Reading an interface one side chain at a time: a nanobody against the toxin VapC

The target is ribonuclease VapC from a Chloroflexota bacterium, a member of the family of toxins found in bacterial toxin-antitoxin pairs. The binder is a nanobody of 118 residues, numbered here straight along the chain rather than by an antibody scheme. Every structure and every outcome below is computed; none has been measured in a laboratory.

Target sequence: MKSLLDTDTCVFWLRGSASVRNHLEAVDLESVAVSVVTLAELRYGADCSTCPEDNHQAIDNFVNGITILDTDSEVARSFGEIKARLRKEGKLIEDFDLLIAATAQVHNLCLVTNNVKHFNRIDDLRLENWVTK

Starting nanobody: QVQLVESGGGLVQAGGSLRLSCAASGSISLINSYGWYRQAPGKERELVAAISSRNGNTYYADSVKGRFTISRDNAKNTVYLQMNSLKPEDTAVYYCAAMGFLDEVPYWGQGTQVTVSS

Modelled complex:
Amino acid sequence: MKSLLDTDTCVFWLRGSASVRNHLEAVDLESVAVSVVTLAELRYGADCSTCPEDNHQAIDNFVNGITILDTDSEVARSFGEIKARLRKEGKLIEDFDLLIAATAQVHNLCLVTNNVKHFNRIDDLRLENWVTK
Amino acid sequence: QVQLVESGGGLVQAGGSLRLSCAASGSISLINSYGWYRQAPGKERELVAAISSRNGNTYYADSVKGRFTISRDNAKNTVYLQMNSLKPEDTAVYYCAAMGFLDEVPYWGQGTQVTVSS
């Protein structure tokens, strides 16, 4: 397992982004994971949408065959360490992003995100951006 | 690519009815739902009604509930908006929209004018 997709990368995929789909097709699905936090954000988005059932089905189809990583005790410890360091430096980012970053660190995964500037604040976090302009 | 072609707009007196049609063609397999939006002069485009491509569930804006009905003919890939009890405030350009994940609208029709005279 090599890559953790953050929420916005998943949204780009689900909206048919050619660049994200081409990157995902170039790797095995077995090497790709999403955090349960990302799944929660996608489910919330679906429930806020005009046609929730369609969006839930799209999420179901997308995550079928992708590993979903839970927020466990090791992720919680990593989250606390990252958040405390960023708070001391005045560089906080949102808690859900911190949980996703902690998940990537615990599992030694490359975080795939279009929000590289925010996640660059976290030392030793490998980042890729699959979105092209 | 998806192409959307609207028809059925026109001039109608208040209290009257119109039926709009939207023929969809092309690569429609990624479309979650179809919607009708409208835009009055000087206002933002607003969602009026939507219908799921998968199960036919519908959405209506509060301003049109009970007056407008969205439907779809799957065999013809055509979406309809039956507009009854029309009011002058319904005057707008009506756009067909093919809607993707989380209400993204990657494809729009060119629009059809609906004018309701008092």

In its modelled pose, the starting nanobody sits over a helical surface of the target and the loop beside it. Phe101, in CDR3, reaches the target's Val11, Leu14, Arg15, Leu42, Asn55, Ala58 and Ile59, and its backbone hydrogen-bonds to Arg15. Next to it, Leu102 packs against the target's Gly45, Ala46 and Asn55, with backbone hydrogen bonds to Arg15 and Asn55. Asp103 hydrogen-bonds to both the backbone and the side chain of Thr50, and Glu104 lies against Arg15. CDR2 faces an acidic stretch: the binder's Ser52 hydrogen-bonds to the target's Asp54, Asn55 and Asn57 to Glu53, while Arg54 rests on Asp54 and Gln57. Tyr59 and the framework residue Leu47 touch Thr50, and Asn32 in CDR1 hydrogen-bonds to the target's Asn55. Each step below changes one or two residues of the working design, which is the best version so far.

The first step is the swap Asn32→His, in CDR1. It comes out ahead in the prediction, so His32 joins the working design. Asn32 made a hydrogen bond to the target's Asn55; His32 gives that up and lies against the target's Asp54 instead. A likely reason is that the larger side chain covers more of the target's surface here.

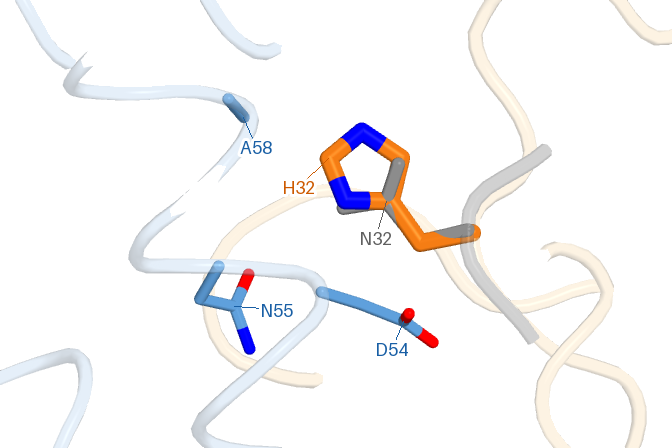
Close-up of Asn32→His, with the old side chain in gray, the new one in orange and the target's Asp54, Asn55 and Ala58 in blue. The close-ups each come from a single predicted structure, whose polar contacts are dashed; the description keeps to bonds found in a majority of the models.

The second step makes two CDR2 swaps, Ala50→Gly and Ser52→Lys. The pair scores far below the working design and is dropped. Ala50 had only a slight contact with the target's Thr50, and Gly50 has none. Ser52 loses its hydrogen bond to Asp54, and Lys52 leans on Cys51 instead. Elsewhere, Leu47 comes away from Thr50 and Asn57 loses its bond to Glu53, though His32 gains one to the target's Asn55. Lysine's positive charge might seem suited to an acidic patch, but the model shows no salt bridge, and the lost polar contacts probably matter more. The two swaps cannot be judged separately.

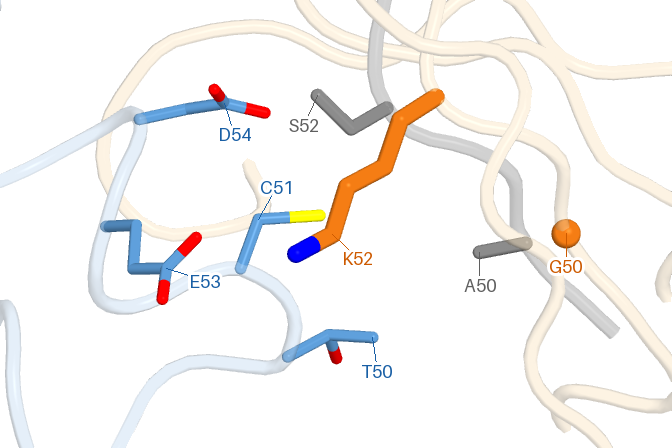
Close-up of Ser52→Lys and Ala50→Gly, with the target's Thr50, Cys51, Glu53 and Asp54.

The third step is Gly100→Ala, in CDR3 just before Phe101. It is a much poorer predicted binder, and Gly100 stays. Both residues make the same marginal contact with the target's Asn55, so the contacts do not explain the drop. One possibility is that the loop relies on the backbone freedom that glycine has and alanine lacks.

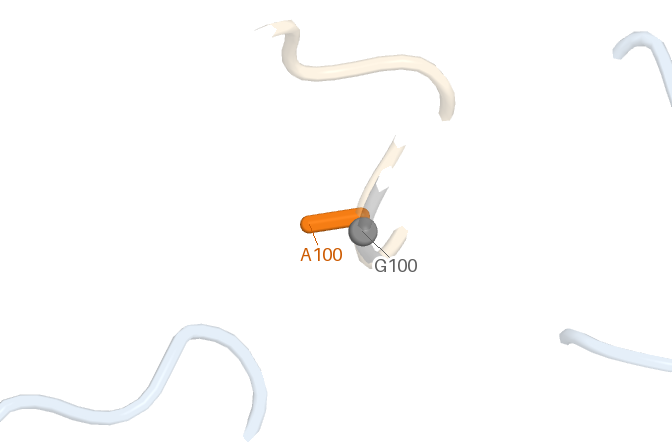
Close-up of Gly100→Ala, where no target residue is close enough to be drawn.

The fourth step is Phe101→Val. The swap is expected to reduce affinity greatly, and the working design keeps its phenylalanine. Phe101 fills a mostly greasy area formed by the target's Val11, Leu14, Leu42, Ala58 and Ile59. With Val101 the model cannot place the binder with confidence, so there are no new contacts to read. Valine is smaller and has no ring, and presumably leaves much of that area unfilled.

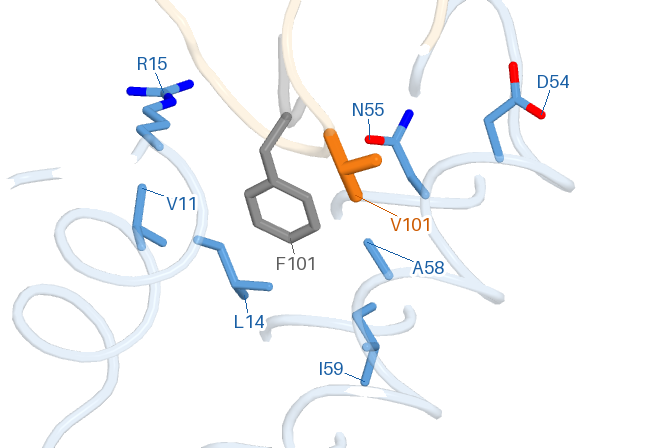
Close-up of Phe101→Val, the variant laid onto the earlier design's pose, with the target's Val11, Leu14, Arg15, Asp54, Asn55, Ala58 and Ile59.

The fifth step pairs Asn55→Leu in CDR2 with Gly100→Trp in CDR3. Together they fall far behind in the prediction, and neither is kept. The side chain of Asn55 hydrogen-bonded to the target's Glu53; Leu55 merely lies against Glu53 and Asp54, with a backbone hydrogen bond to Asp54. Trp100 finds a new contact on Arg15, and Ser52 and Asn57 also pick up contacts, so this variant loses ground despite touching more. Part of the reason may be that leucine's greasy side chain is a poor partner for two acids, but the pair does not show which swap costs more.

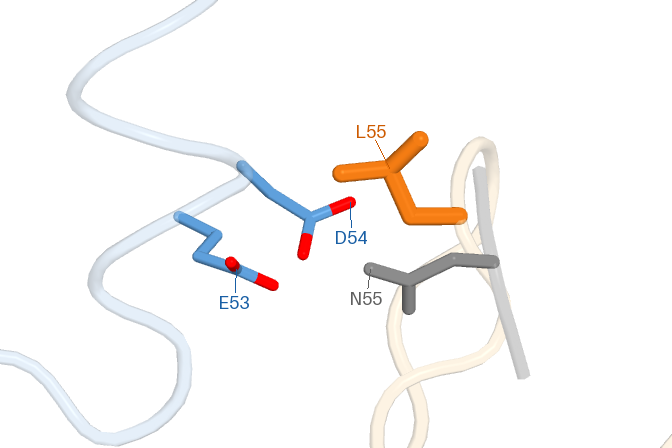
Close-up of Asn55→Leu, with the target's Glu53 and Asp54.

The sixth step is Leu102→Ile, a swap between side chains of equal size and similar greasiness. It scores far below the working design, so Leu102 remains. Leucine packed against the target's Gly45, Ala46 and Asn55 and held Asn55 through its backbone. With isoleucine the predicted pose is no longer trustworthy. Since size and polarity hardly change, the likely culprit is shape: isoleucine branches closer to the backbone.

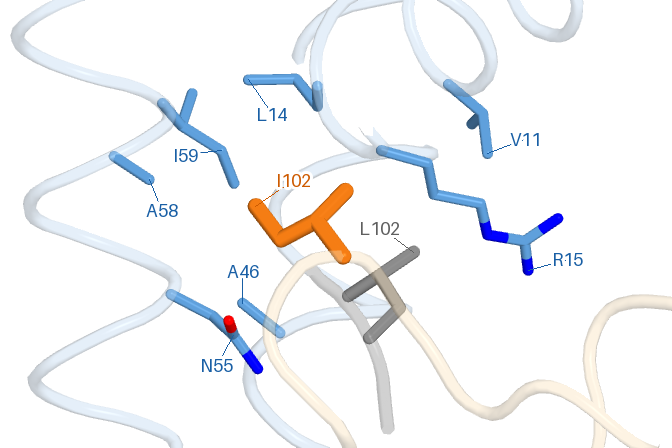
Close-up of Leu102→Ile, with the target's Val11, Leu14, Arg15, Ala46, Asn55, Ala58 and Ile59.

The seventh step joins Ser29→Asp in CDR1 to Arg54→Asn in CDR2. The pair is a better predicted binder, and both swaps are carried forward. Position 29 has no steady contact with the target before or after. Arg54 made salt bridges to Glu53 and Asp54, whereas Asn54 keeps only a hydrogen bond to Asp54. On contacts alone this looks like a loss, so they do not explain the gain, nor can it be assigned to either swap.

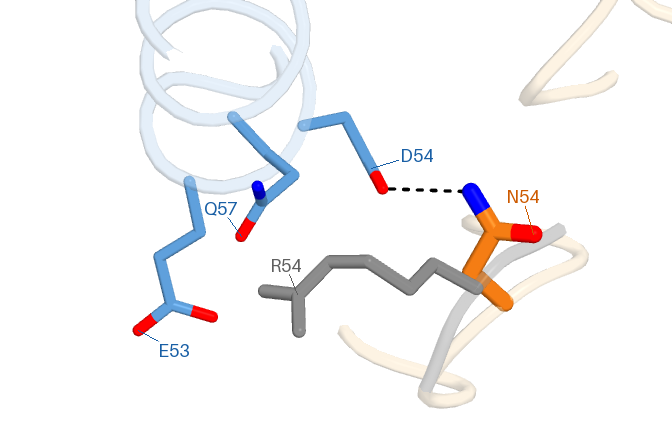
Close-up of Arg54→Asn, with the target's Glu53, Asp54 and Gln57.

The eighth step makes two CDR3 swaps, Phe101→Thr and Glu104→Val. The result is a far poorer predicted binder, and the working design is unchanged. Phe101 had its broad greasy contact, and Glu104 had a salt bridge to the target's Arg15. Neither Thr101 nor Val104 is placed with confidence. Threonine is small and partly polar where the target is greasy, and valine cannot pair with a positive charge; either could contribute.

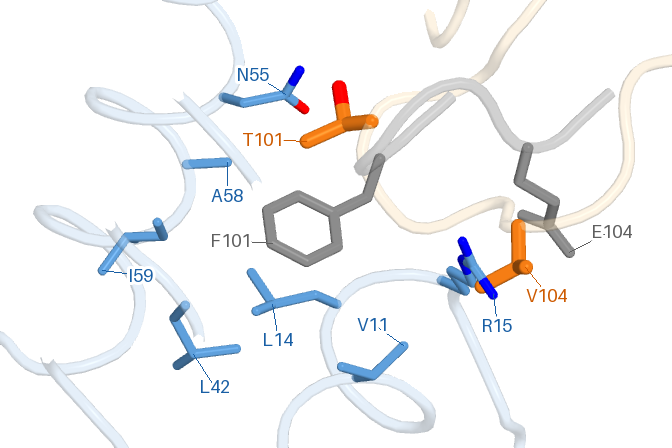
Close-up of Phe101→Thr and Glu104→Val, the variant laid onto the earlier design's pose, with the target's Val11, Leu14, Arg15, Leu42, Asn55, Ala58 and Ile59.

The ninth step combines Asn57→Thr in CDR2 with Leu102→Ile in CDR3. It comes out behind in the prediction, by a plain rather than a large margin, and is set aside. Asn57 hydrogen-bonded to the target's Glu53, and Thr57 makes no steady contact. Ile102 keeps its backbone bond to Asn55 and its touch on Gly45 but loses Ala46, and neighbouring Phe101 comes away from Val11. The branched side chain again seems to fit less well than leucine, though the lost bond at 57 may share the blame.

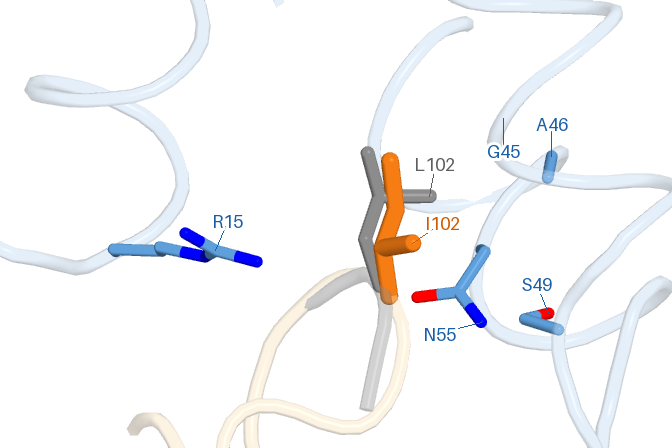
Close-up of Leu102→Ile, with the target's Arg15, Gly45, Ala46, Ser49 and Asn55.

The tenth step swaps Tyr59→His in CDR2 and Asp103→Tyr in CDR3. It is expected to reduce affinity greatly, and both original residues stay. Tyr59 rested on the target's Thr50, while Asp103 hydrogen-bonded to that residue's backbone and side chain and touched Ser49. Neither replacement gets a dependable position. Tyrosine is far bulkier than aspartate and has no charge, which may disturb this polar corner, but the histidine could also be at fault.

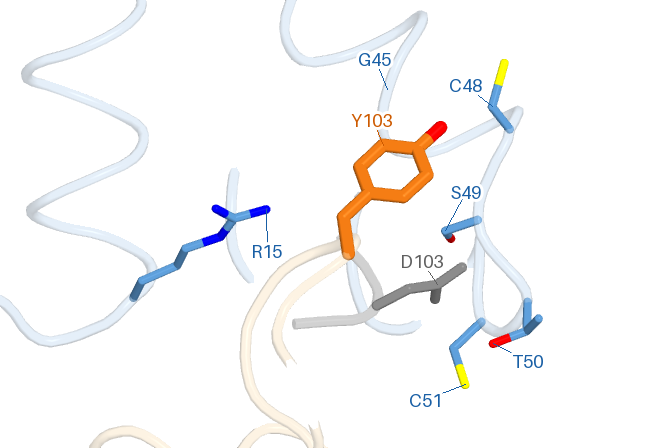
Close-up of Asp103→Tyr, with the target's Arg15, Gly45, Cys48, Ser49, Thr50 and Cys51.

The eleventh step is Ser33→Ala, in CDR1. This one scores above the working design, which now carries Ala33. Both side chains only graze the target's Cys51, so the contacts say little. Serine's hydroxyl had no recorded partner on the target, so losing it may cost nothing there.

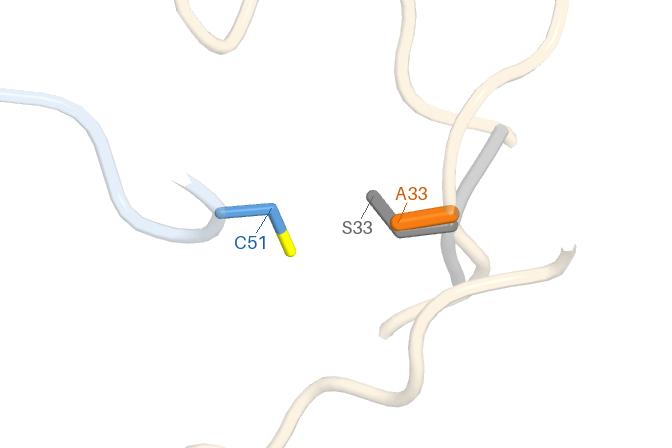
Close-up of Ser33→Ala, with the target's Cys51.

The twelfth step returns to CDR1 with His32→Ile. The prediction puts it level with the working design, so His32 is retained. Ile32 lies against the target's Asp54 just as histidine does, while Phe101 loses its contact with Arg15. Two chemically different side chains doing equally well suggests that covering the surface counts for more here than an aromatic ring.

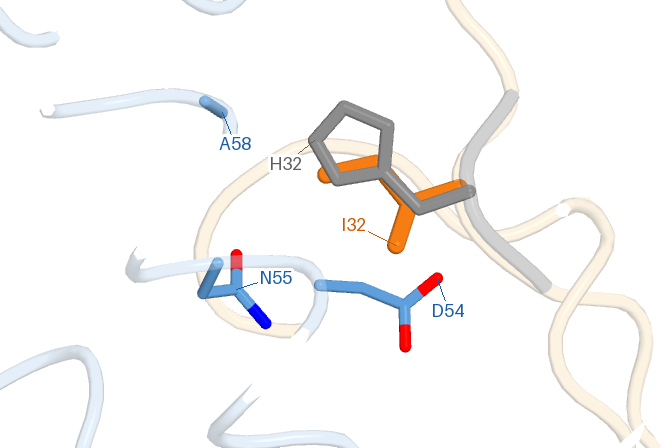
Close-up of His32→Ile, with the target's Asp54, Asn55 and Ala58.

The thirteenth step is Phe101→Ile. It falls far behind in the prediction, and Phe101 stays. Isoleucine keeps the backbone hydrogen bond to the target's Arg15 and still touches Leu14, Arg15, Asn55 and Ala58, but it loses Val11, Leu42 and Ile59. Greasiness alone seems not to be enough; the side chain probably also needs the reach of phenylalanine's ring.

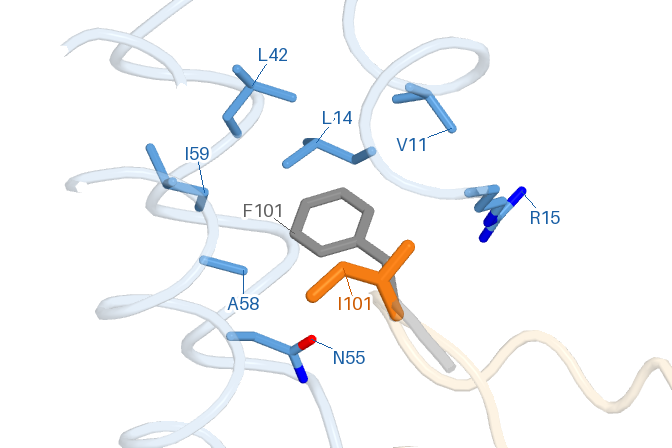
Close-up of Phe101→Ile, with the target's Val11, Leu14, Arg15, Leu42, Asn55, Ala58 and Ile59.

The fourteenth step makes neighbouring CDR3 swaps, Leu102→Ser and Asp103→Thr. The double variant is a much poorer predicted binder and goes no further. Leu102 had packed on the target's Gly45 and Asn55, and Asp103 had held Thr50. Neither new residue is modelled with confidence. Serine is too small and polar to replace leucine's packing, and threonine lacks aspartate's charge, so either loss may be responsible.

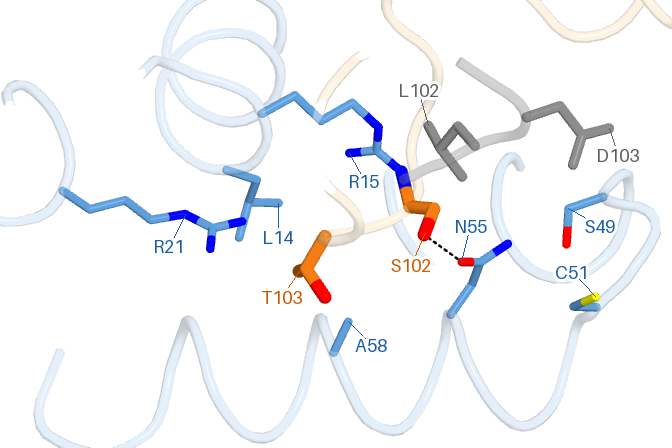
Close-up of Leu102→Ser and Asp103→Thr, with the target's Leu14, Arg15, Arg21, Ser49, Cys51, Asn55 and Ala58.

The fifteenth step is Leu102→Thr on its own. It scores far below the working design, and Leu102 is kept. Leucine's packing on the target's Gly45 and Asn55 has no reliable replacement, because the model finds no confident placement for Thr102. Threonine is smaller and more polar, which probably weakens the greasy contact.

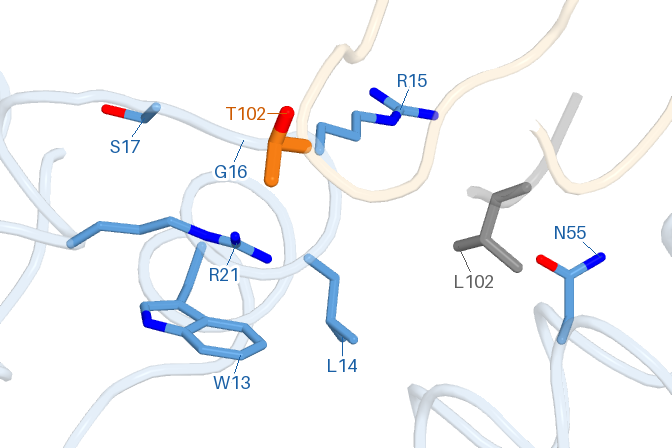
Close-up of Leu102→Thr, the variant laid onto the earlier design's pose, with the target's Trp13, Leu14, Arg15, Gly16, Ser17, Arg21 and Asn55.

The sixteenth step is Phe101→Trp. It is expected to reduce affinity by a wide margin, and the phenylalanine stays. Trp101 keeps the backbone bond to the target's Arg15 and touches Asp54, Asn55 and Ala58, but no longer packs on Val11, Leu14, Leu42 or Ile59. The larger ring system is probably too big for the space that phenylalanine fills.

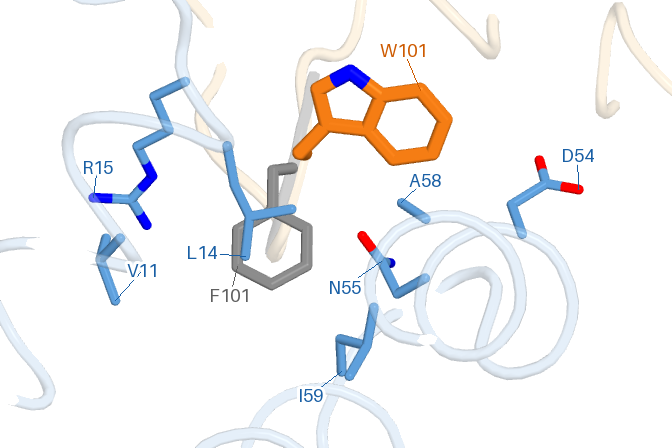
Close-up of Phe101→Trp, with the target's Val11, Leu14, Arg15, Asp54, Asn55, Ala58 and Ile59.

The best design overall is therefore the working design left after the eleventh step. It carries Ser29→Asp, Asn32→His, Ser33→Ala and Arg54→Asn, and is predicted to bind far better than the starting nanobody, with a confidently modelled interface.

Final nanobody: QVQLVESGGGLVQAGGSLRLSCAASGSIDLIHAYGWYRQAPGKERELVAAISSNNGNTYYADSVKGRFTISRDNAKNTVYLQMNSLKPEDTAVYYCAAMGFLDEVPYWGQGTQVTVSS

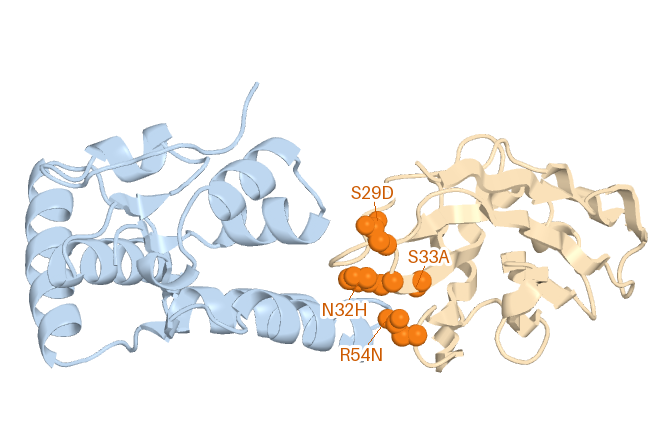
The whole final complex, with the target in pale blue, the binder in pale orange and the side chains that differ from the start shown as orange spheres.

What does this target want from a binder? The predictions favor a CDR3 that anchors the interface. Position 101 calls for phenylalanine: valine, isoleucine and tryptophan each fall far behind alone, as does threonine alongside a second swap, so both smaller and larger side chains are best avoided. Position 102 wants leucine, since isoleucine and threonine each do much worse alone. Position 100 appears to want glycine, as even alanine is costly. Aspartate at 103, facing Thr50, and glutamate at 104, facing Arg15, look worth keeping, though their replacements were only tried in pairs.

Around the acidic Glu53 and Asp54, the predictions favor small polar side chains in CDR2: serine at 52 and asparagine at 54, 55 and 57. That advice is softer, because every swap there came with another. Position 32 is more tolerant, with histidine and isoleucine about equal and both resting on Asp54, and alanine at 33 is favored over serine. The broad lesson is to protect the closely fitted CDR3 contacts first and to look for gains at the edges, remembering that a longer list of contacts does not guarantee a better prediction.